Scientist: The target is large ribosomal subunit protein bL9 from Clostridia: MKVILLQDVPGTGKKGEILNVSDGYARNFLFPRKWAMQATDKAVKEVERRKEIERRNEAEKLKEAQDLANTLEGKTVVVNSKAGEGGKLYGSVTAQEVADALKRYFAIDIDKRKIDLKESVRQLGESKLEVKLHPGVSANMILKVVEDK

The starting minibinder is: MTEEERRRYNRRARELFGMMSVVLEQIGTVISMIKQTSDEGIRRALEDLKNRLQDKGGDIFAEVTAIEKRLRENQ

Modelled complex:
């Protein structure tokens, strides 16, 4: 018998799954407890429709991340910092400072944990950074540290 | 219903819930094995085993339901 689980059932499956189970299991265990309902053609089509919408939404998020990565690839983000003799910074450029610059100049909100500076940045000038936009999607950008006036 | 009979029904119900817990674990293991096999002959045998375990679970819980009804009606 084909059933739709109305909640997670240990050993059987998760809420919303459509499964084939034995008739006795459904009638004597699942249905009396209201843990499943019989899968009608209408109910099955609705579940599959909702899964398709979810897949489309995730694909759209991935595509948006890929388009943003292509826009940002090779671009320069500028951070102002105080420097001493020889252009050495008093402290390292932080991922938060880069995140703030990305928001200011590129209008993207990104968690500092998604910014990979590759190496510690303690000098004026250019260095590489990676911005992680989605699982498997990143942009390689240039960090330019300029002296604060 | 005597107090001794009531205690026997409650003890049996606890035994059945324990048995059901084991059967549910066995069903979950078999379902996992079905998902991992590529051999159609092995998959078919595992589906048959799943159905037999599920039928056993249905029978266990049918007895639980009968006991619960008897206890409720003979307070």
């Amino acid at each position: 018998m084909k059933v739709i689980l109305l909640q997670d059932v240990p050993g059987t499956g998760k809420k919303g799954e459509i499964l084939n189970v034995s008739d006795g299991y459904a009638r004597n265990f699942l249905f009396p407890r209201k843990w499943a309902m019989q899968a009608t053609d209408k109910a099955v089509k609705e579940v599959e429709r909702r899964k398709e919408i979810e897949r489309r939404n995730e694909a759209e998020k991935l595509k948006e991340a890929q388009d943003l990565a292509n826009t940002l690839e090779g671009k320069t983000v500028v951070v102002n910092s105080k420097a001493g003799e020889g252009g050495k910074l008093y402290g390292s450029v932080t991922a938060q400072e880069v995140a703030d610059a990305l928001k200011r100049y590129f209008a993207i909100d990104i968690d500092k944990r998604k910014i990979d500076l590759k190496e510690s940045v303690r000098q004026l000038g250019e260095s590489k950074l990676e911005v992680k936009l989605h699982p498997g999607v990143s942009a390689n950008m240039i960090l330019k540290v300029v002296e604060d006036k | 219903m005597t107090e001794e009979e009531r205690r026997r029904y409650n003890r049996r119900a606890r035994e059945l819930f324990g048995m059901m817990s084991v059967v549910l674990e066995q069903i979950g293991t078999v379902i996992s094995m079905i998902k991992q096999t590529s051999d159609e002959g092995i998959r078919r045998a595992l589906e048959d085993l799943k159905n037999r375990l599920q039928d056993k679970g249905g029978d266990i819980f049918a007895e639980v339901t009968a006991i619960e009804k008897r206890l409720r009606e003979n307070q």

All structures and binding effects here are computed, not measured.

The first trial is G58A. The binder's Gly58, in helix 2, just brushes the target's Gly24, Tyr25 and Asn28. What happens?

Colleague: It is predicted to destabilize the complex severely, and the binder can no longer be placed reliably. The helix probably lies too close to the target here to admit even a methyl group. The starting design remains our template, the best so far.

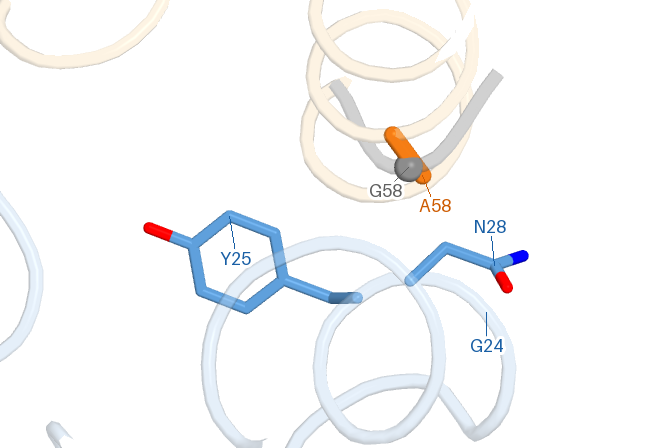
G58A beside target Gly24, Tyr25 and Asn28, with the old side chain gray, the new one orange and target residues blue. These views use one predicted model apiece and draw its polar contacts as dashes; a bond that most other predictions lack is treated as absent in the text.

Scientist: What about F61M? The binder's Phe61, in helix 2, rests against target Phe29 and Arg33.

Colleague: That is superior by the score and becomes the template. Met61 keeps the Phe29 contact but gives up Arg33. A flexible hydrophobic chain may settle against Phe29 more easily than a rigid ring.

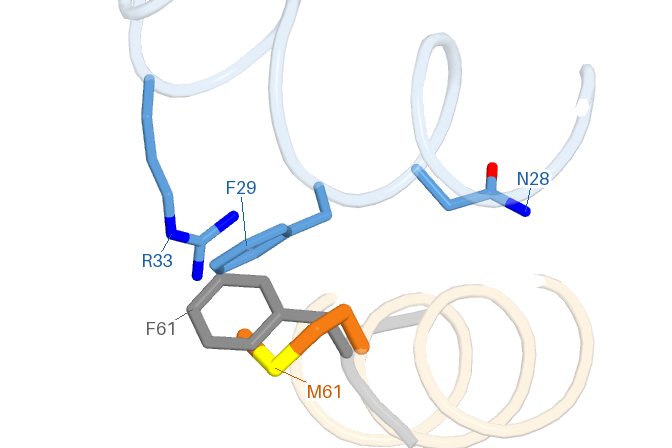
F61M with target Asn28, Phe29 and Arg33.

Scientist: Next is Q54M. Gln54, in helix 2, lies against target Val21 and Tyr25 and hydrogen-bonds to the backbone of Ser22.

Colleague: The score is essentially unchanged, so the template stays. Met54 keeps both packing contacts but loses the hydrogen bond, while the binder's Lys35 gains a salt bridge to target Glu17. The gain and loss may cancel.

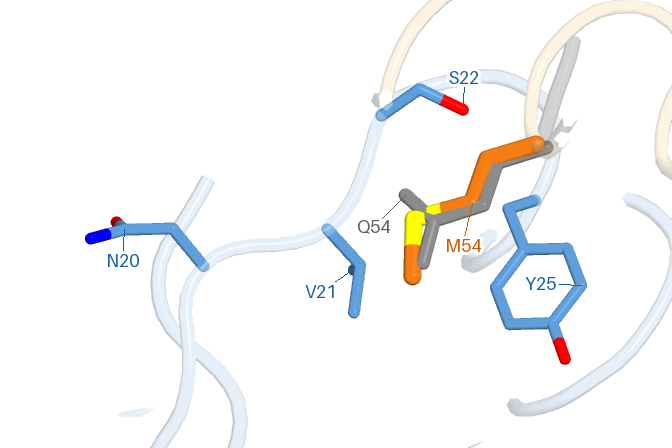
Q54M with target Asn20, Val21, Ser22 and Tyr25.

Scientist: And I27V+N51Y+M61I? Ile27, in helix 1, meets target Tyr25; Asn51, in helix 2, grazes Ser22; and Met61 meets Phe29.

Colleague: The combination is far inferior by the score, with no dependable binding arrangement. Shortening Ile27, adding a bulky ring at 51 or branching at 61 could each spoil the fit, but this trial cannot separate them.

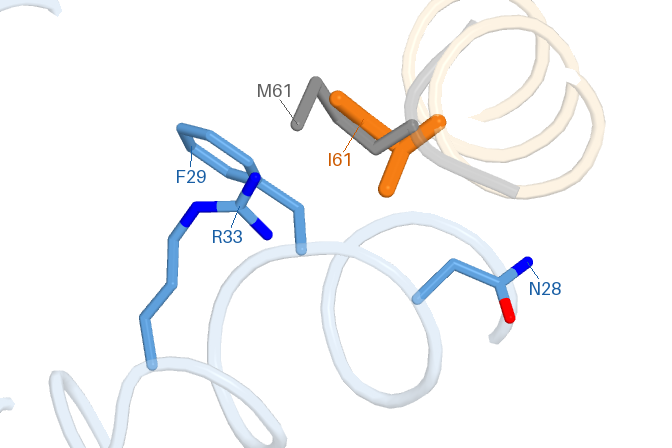
M61I with target Asn28, Phe29 and Arg33.

Scientist: What does D48N do? Asp48, in helix 2, has no lasting contact with the target.

Colleague: It is predicted to be harmless, without earning a place in the template. Asn48 also stays clear of the target, so the charge here seems to matter little.

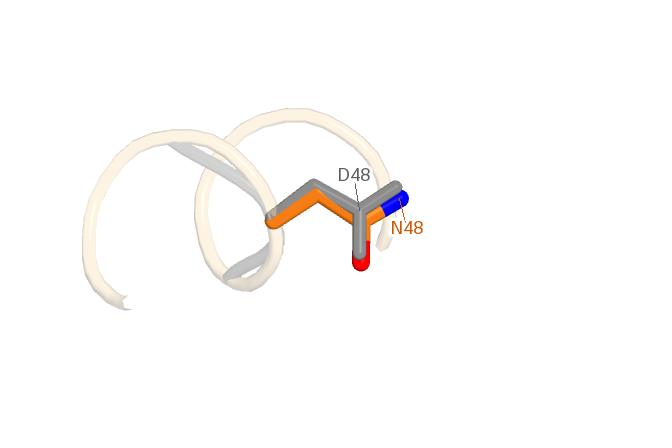
D48N, with no target residue near enough to draw.

Scientist: Consider I27E+M61Q+A62E. The binder's Ile27 and Met61 cover target Tyr25 and Phe29, and Ala62, in helix 2, sits against Asn28.

Colleague: Together they are predicted to be very harmful, and the binder's placement becomes uncertain. Burying polar or charged groups where nonpolar ones sat is probably costly, though no single replacement can be blamed.

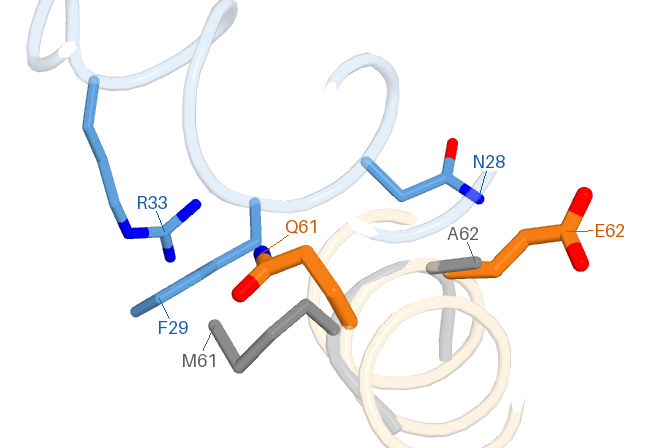
M61Q+A62E, laid onto the earlier design's pose, with target Asn28, Phe29 and Arg33.

Scientist: How about R43K? Arg43, in helix 2, does not consistently reach the target.

Colleague: By the score it is a tie, and Arg43 stays. Lysine keeps the positive charge and likewise finds no partner on the target.

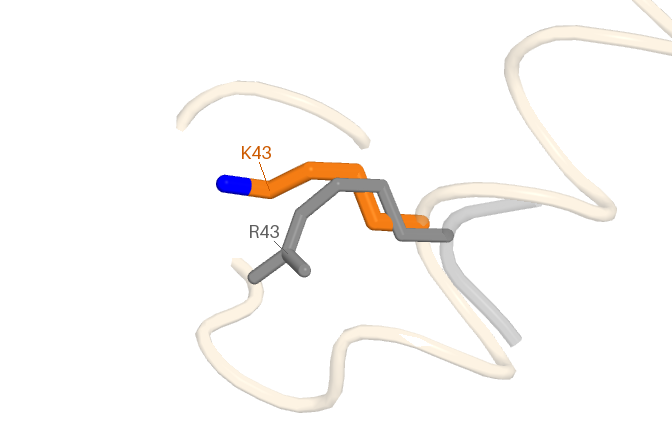
R43K, with no target residue in drawing range.

Scientist: Then A62G, where the binder's alanine leans on target Asn28?

Colleague: The prediction is neutral, so the template keeps alanine. Gly62 only skims Asn28, suggesting that the methyl group contributes little.

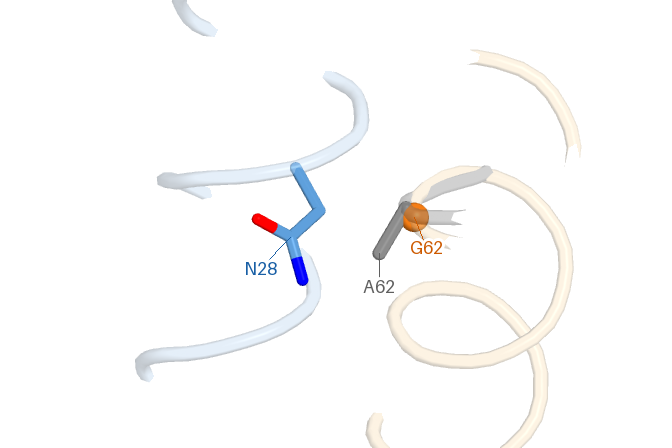
A62G beside target Asn28.

Scientist: And Y9F? Tyr9, in helix 1, makes no regular target contact.

Colleague: This replacement is predicted to be harmless but is not kept. Phe9 is also outside the interface, where the hydroxyl seems dispensable.

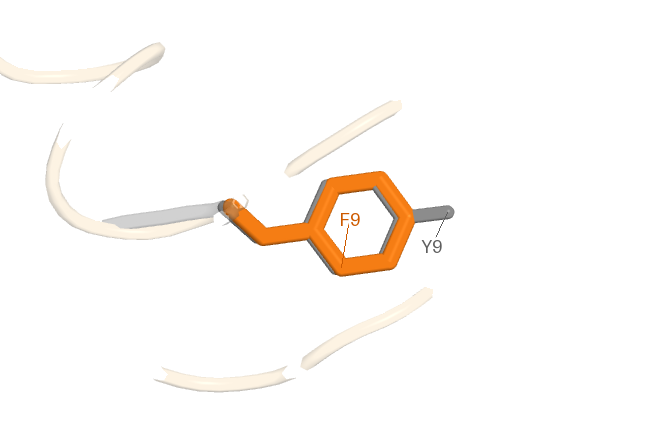
Y9F, with no target residue close enough to show.

Scientist: What of L24F? Leu24, in helix 1, nestles against target Tyr25 and Phe29.

Colleague: It is inferior by the score. Phe24 still meets Phe29 but trades Tyr25 for Pro10. Leucine's shape apparently suits the space between the two aromatics better than another ring does.

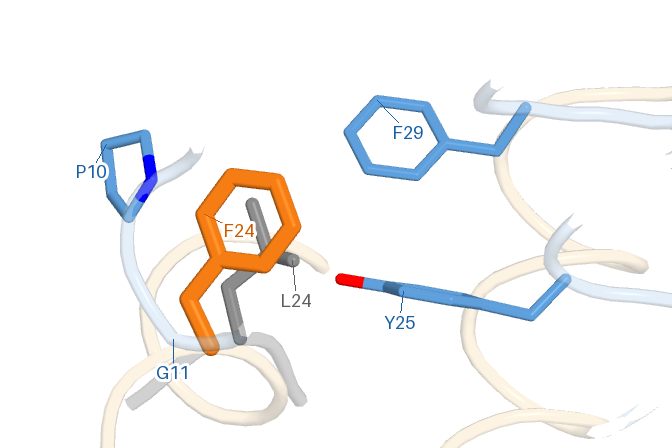
L24F with target Pro10, Gly11, Tyr25 and Phe29.

Scientist: Next comes I31T. Ile31, in helix 1, rests on Thr12 in a target loop.

Colleague: The score hardly moves, and isoleucine stays. Thr31 swaps that contact for a hydrogen bond to the backbone of target Gly11, while the binder's Lys50 loses its bond to the backbone of Asn20. This spot seems to accept either chemistry.

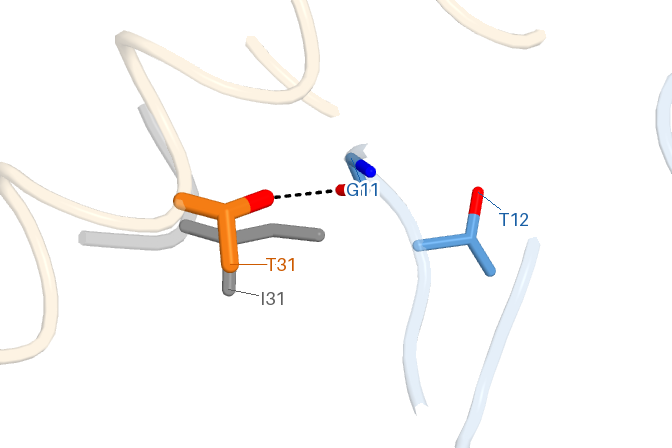
I31T with target Gly11 and Thr12.

Scientist: What about D55S? Asp55, in helix 2, hydrogen-bonds to target Ser22 through both its backbone and its side chain.

Colleague: That is predicted to destabilize the complex greatly. Ser55 retains only the backbone bond. Serine is shorter and uncharged, and probably cannot stand in for the carboxylate that holds Ser22.

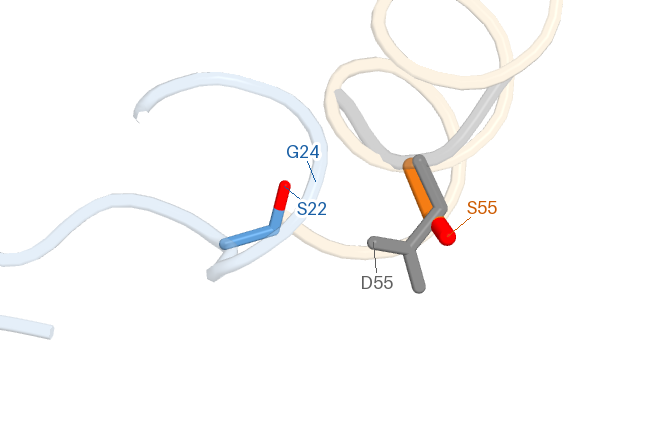
D55S with target Ser22 and Gly24.

Scientist: And Q54S? The template's Gln54 still contacts target Val21 and Tyr25 and bonds to the Ser22 backbone.

Colleague: Serine is far inferior by the score, and no convincing complex emerges. Methionine gave up that hydrogen bond without a net penalty, so the likelier problem is that serine is too short to cover Val21 and Tyr25.

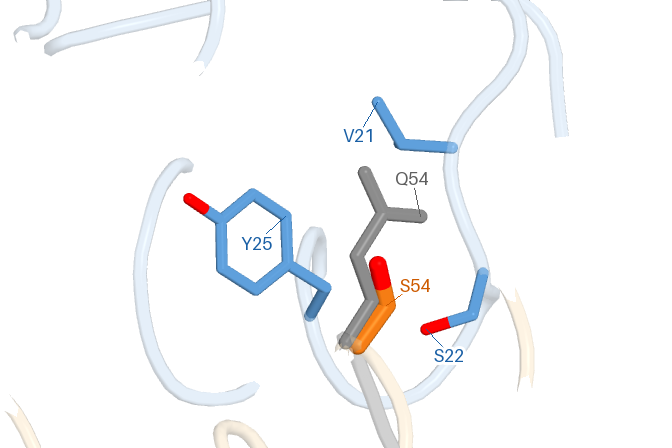
Q54S, laid onto the earlier design's pose, with target Val21, Ser22 and Tyr25.

Scientist: Now Y9L+N51L+Q54M. Tyr9 is outside the interface, Asn51 grazes target Ser22, and Gln54 engages Val21, Ser22 and Tyr25.

Colleague: The set is predicted to be helpful, and all three enter the template. Leu51 lies against Val21 and Ser22, Met54 covers Val21 and Tyr25, and Met61 now also reaches target Asn28. Leu9 remains uninvolved. Since Q54M alone was neutral, extra hydrophobic cover from Leu51 is a plausible explanation, but nothing isolates it.

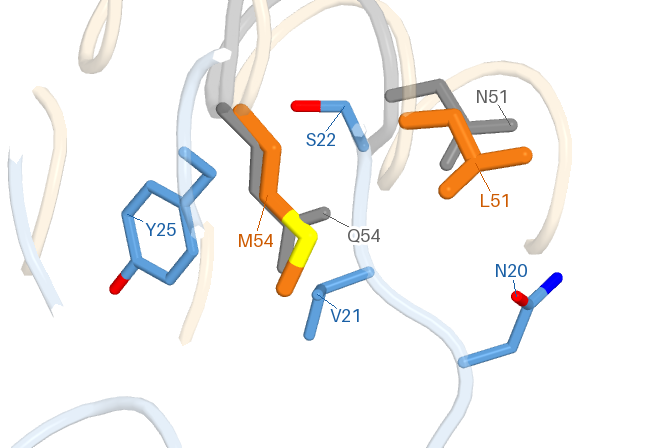
Q54M+N51L with target Asn20, Val21, Ser22 and Tyr25.

Scientist: What does M54H do to that Met54, which spans target Val21 and Tyr25?

Colleague: It is predicted to be very harmful. His54 touches both residues and Ser22, but three other binder contacts disappear: Gly28's backbone bond with target Gly11, Lys50's bond to Asn20, and Leu51's contact with Ser22. The rigid ring may push the binder out of position.

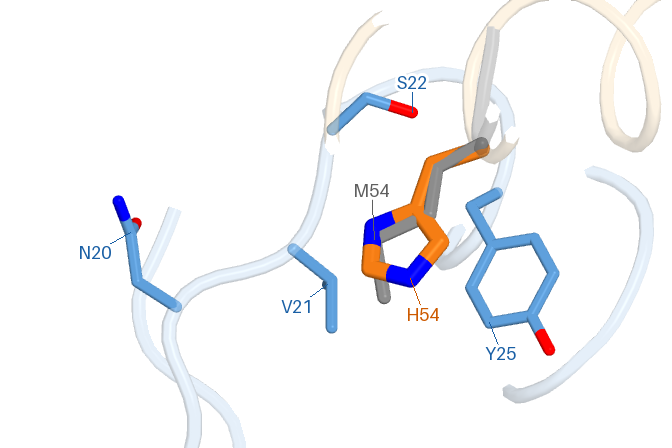
M54H with target Asn20, Val21, Ser22 and Tyr25.

Scientist: How about F17N+I27P+I31M, all in helix 1? Phe17 has no persistent target contact, while Ile27 meets target Tyr25 and Ile31 meets Thr12.

Colleague: They are predicted to destabilize the complex badly, leaving its arrangement unresolved. Proline tends to break helices, making I27P a suspect, though the other two may contribute.

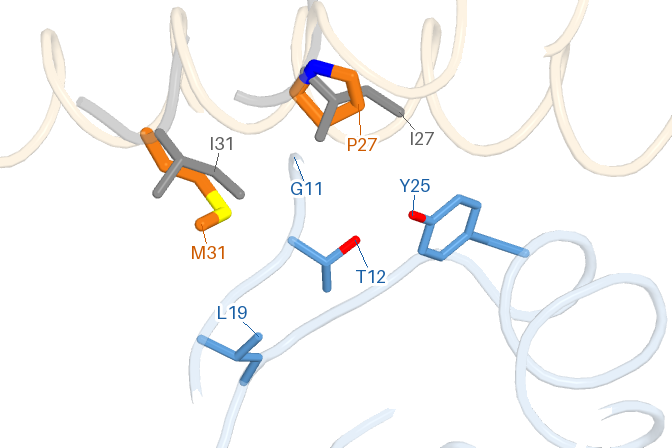
I31M+I27P with target Gly11, Thr12, Leu19 and Tyr25.

Scientist: And A13L+V30A+M54Q? Ala13 and Val30, in helix 1, do not engage the target, and Met54 covers its Val21 and Tyr25.

Colleague: This variant is inferior by the score. Gln54 keeps both contacts and restores the bond to the Ser22 backbone, while Leu13 and Ala30 stay out of the interface. The contacts don't explain the decline; altered packing within the binder is one possibility.

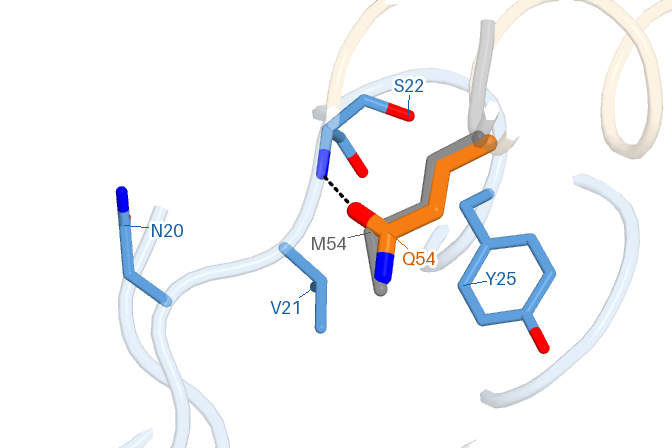
M54Q with target Asn20, Val21, Ser22 and Tyr25.

Scientist: What about G58H? In the current template, the backbone of Gly58 hydrogen-bonds to target Asn28.

Colleague: Histidine is predicted to be severely harmful, and the binder finds no reliable position. As with alanine, the side chain probably prevents the helix from approaching closely enough.

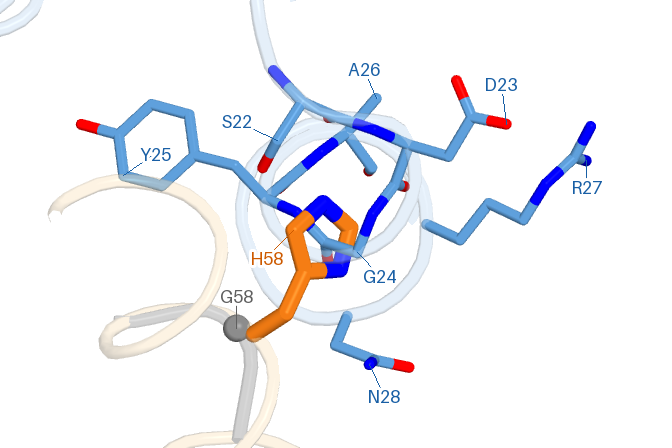
G58H, laid onto the earlier design's pose, with the target stretch from Ser22 to Asn28.

Scientist: Which design comes out best overall?

Colleague: The one carrying Y9L+N51L+Q54M+F61M. It is far superior to the start by the score, and its interface is modelled with confidence. Its sequence is: MTEEERRRLNRRARELFGMMSVVLEQIGTVISMIKQTSDEGIRRALEDLKLRLMDKGGDIMAEVTAIEKRLRENQ

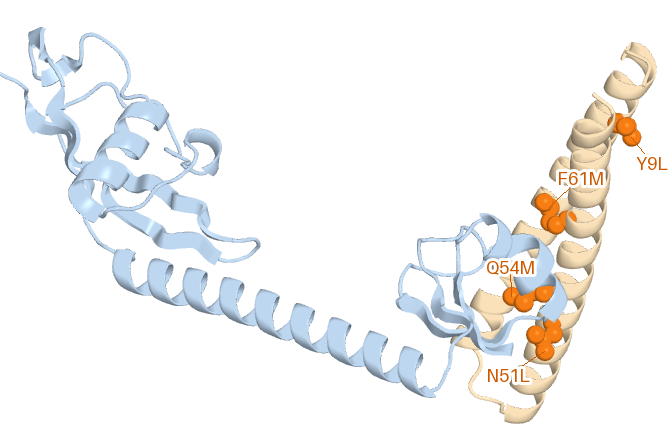
The final complex, with the target pale blue, the binder pale orange and side chains that differ from the start as orange spheres.

Scientist: So what does this target want from a binder?

Colleague: The predictions favor hydrophobic cover for the target's Val21, Tyr25 and Phe29. The binder's Met20, Leu24 and Ile27 supply it from helix 1, and Leu51, Met54 and Met61 from helix 2. Position 54 needs a long, flexible side chain, methionine or glutamine. Methionine is favored over phenylalanine at 61, as is leucine at 24.

They also favor glycine at 58, close to target Asn28, and aspartate at 55 to hold Ser22. The final model adds hydrogen bonds from binder Gly28 to target Gly11 and from Lys50 to the Asn20 backbone, plus a salt bridge from Lys35 to Glu17, though none of those three binder residues was varied. Positions 9, 31, 43, 48 and 62 tolerate the modest replacements tried singly.

The predictions argue against adding a side chain at 58, serine at 54 or 55, and histidine at 54. On weaker evidence from combined replacements, they also disfavor proline within helix 1 and polar groups facing the target's aromatic rings at 27 and 61.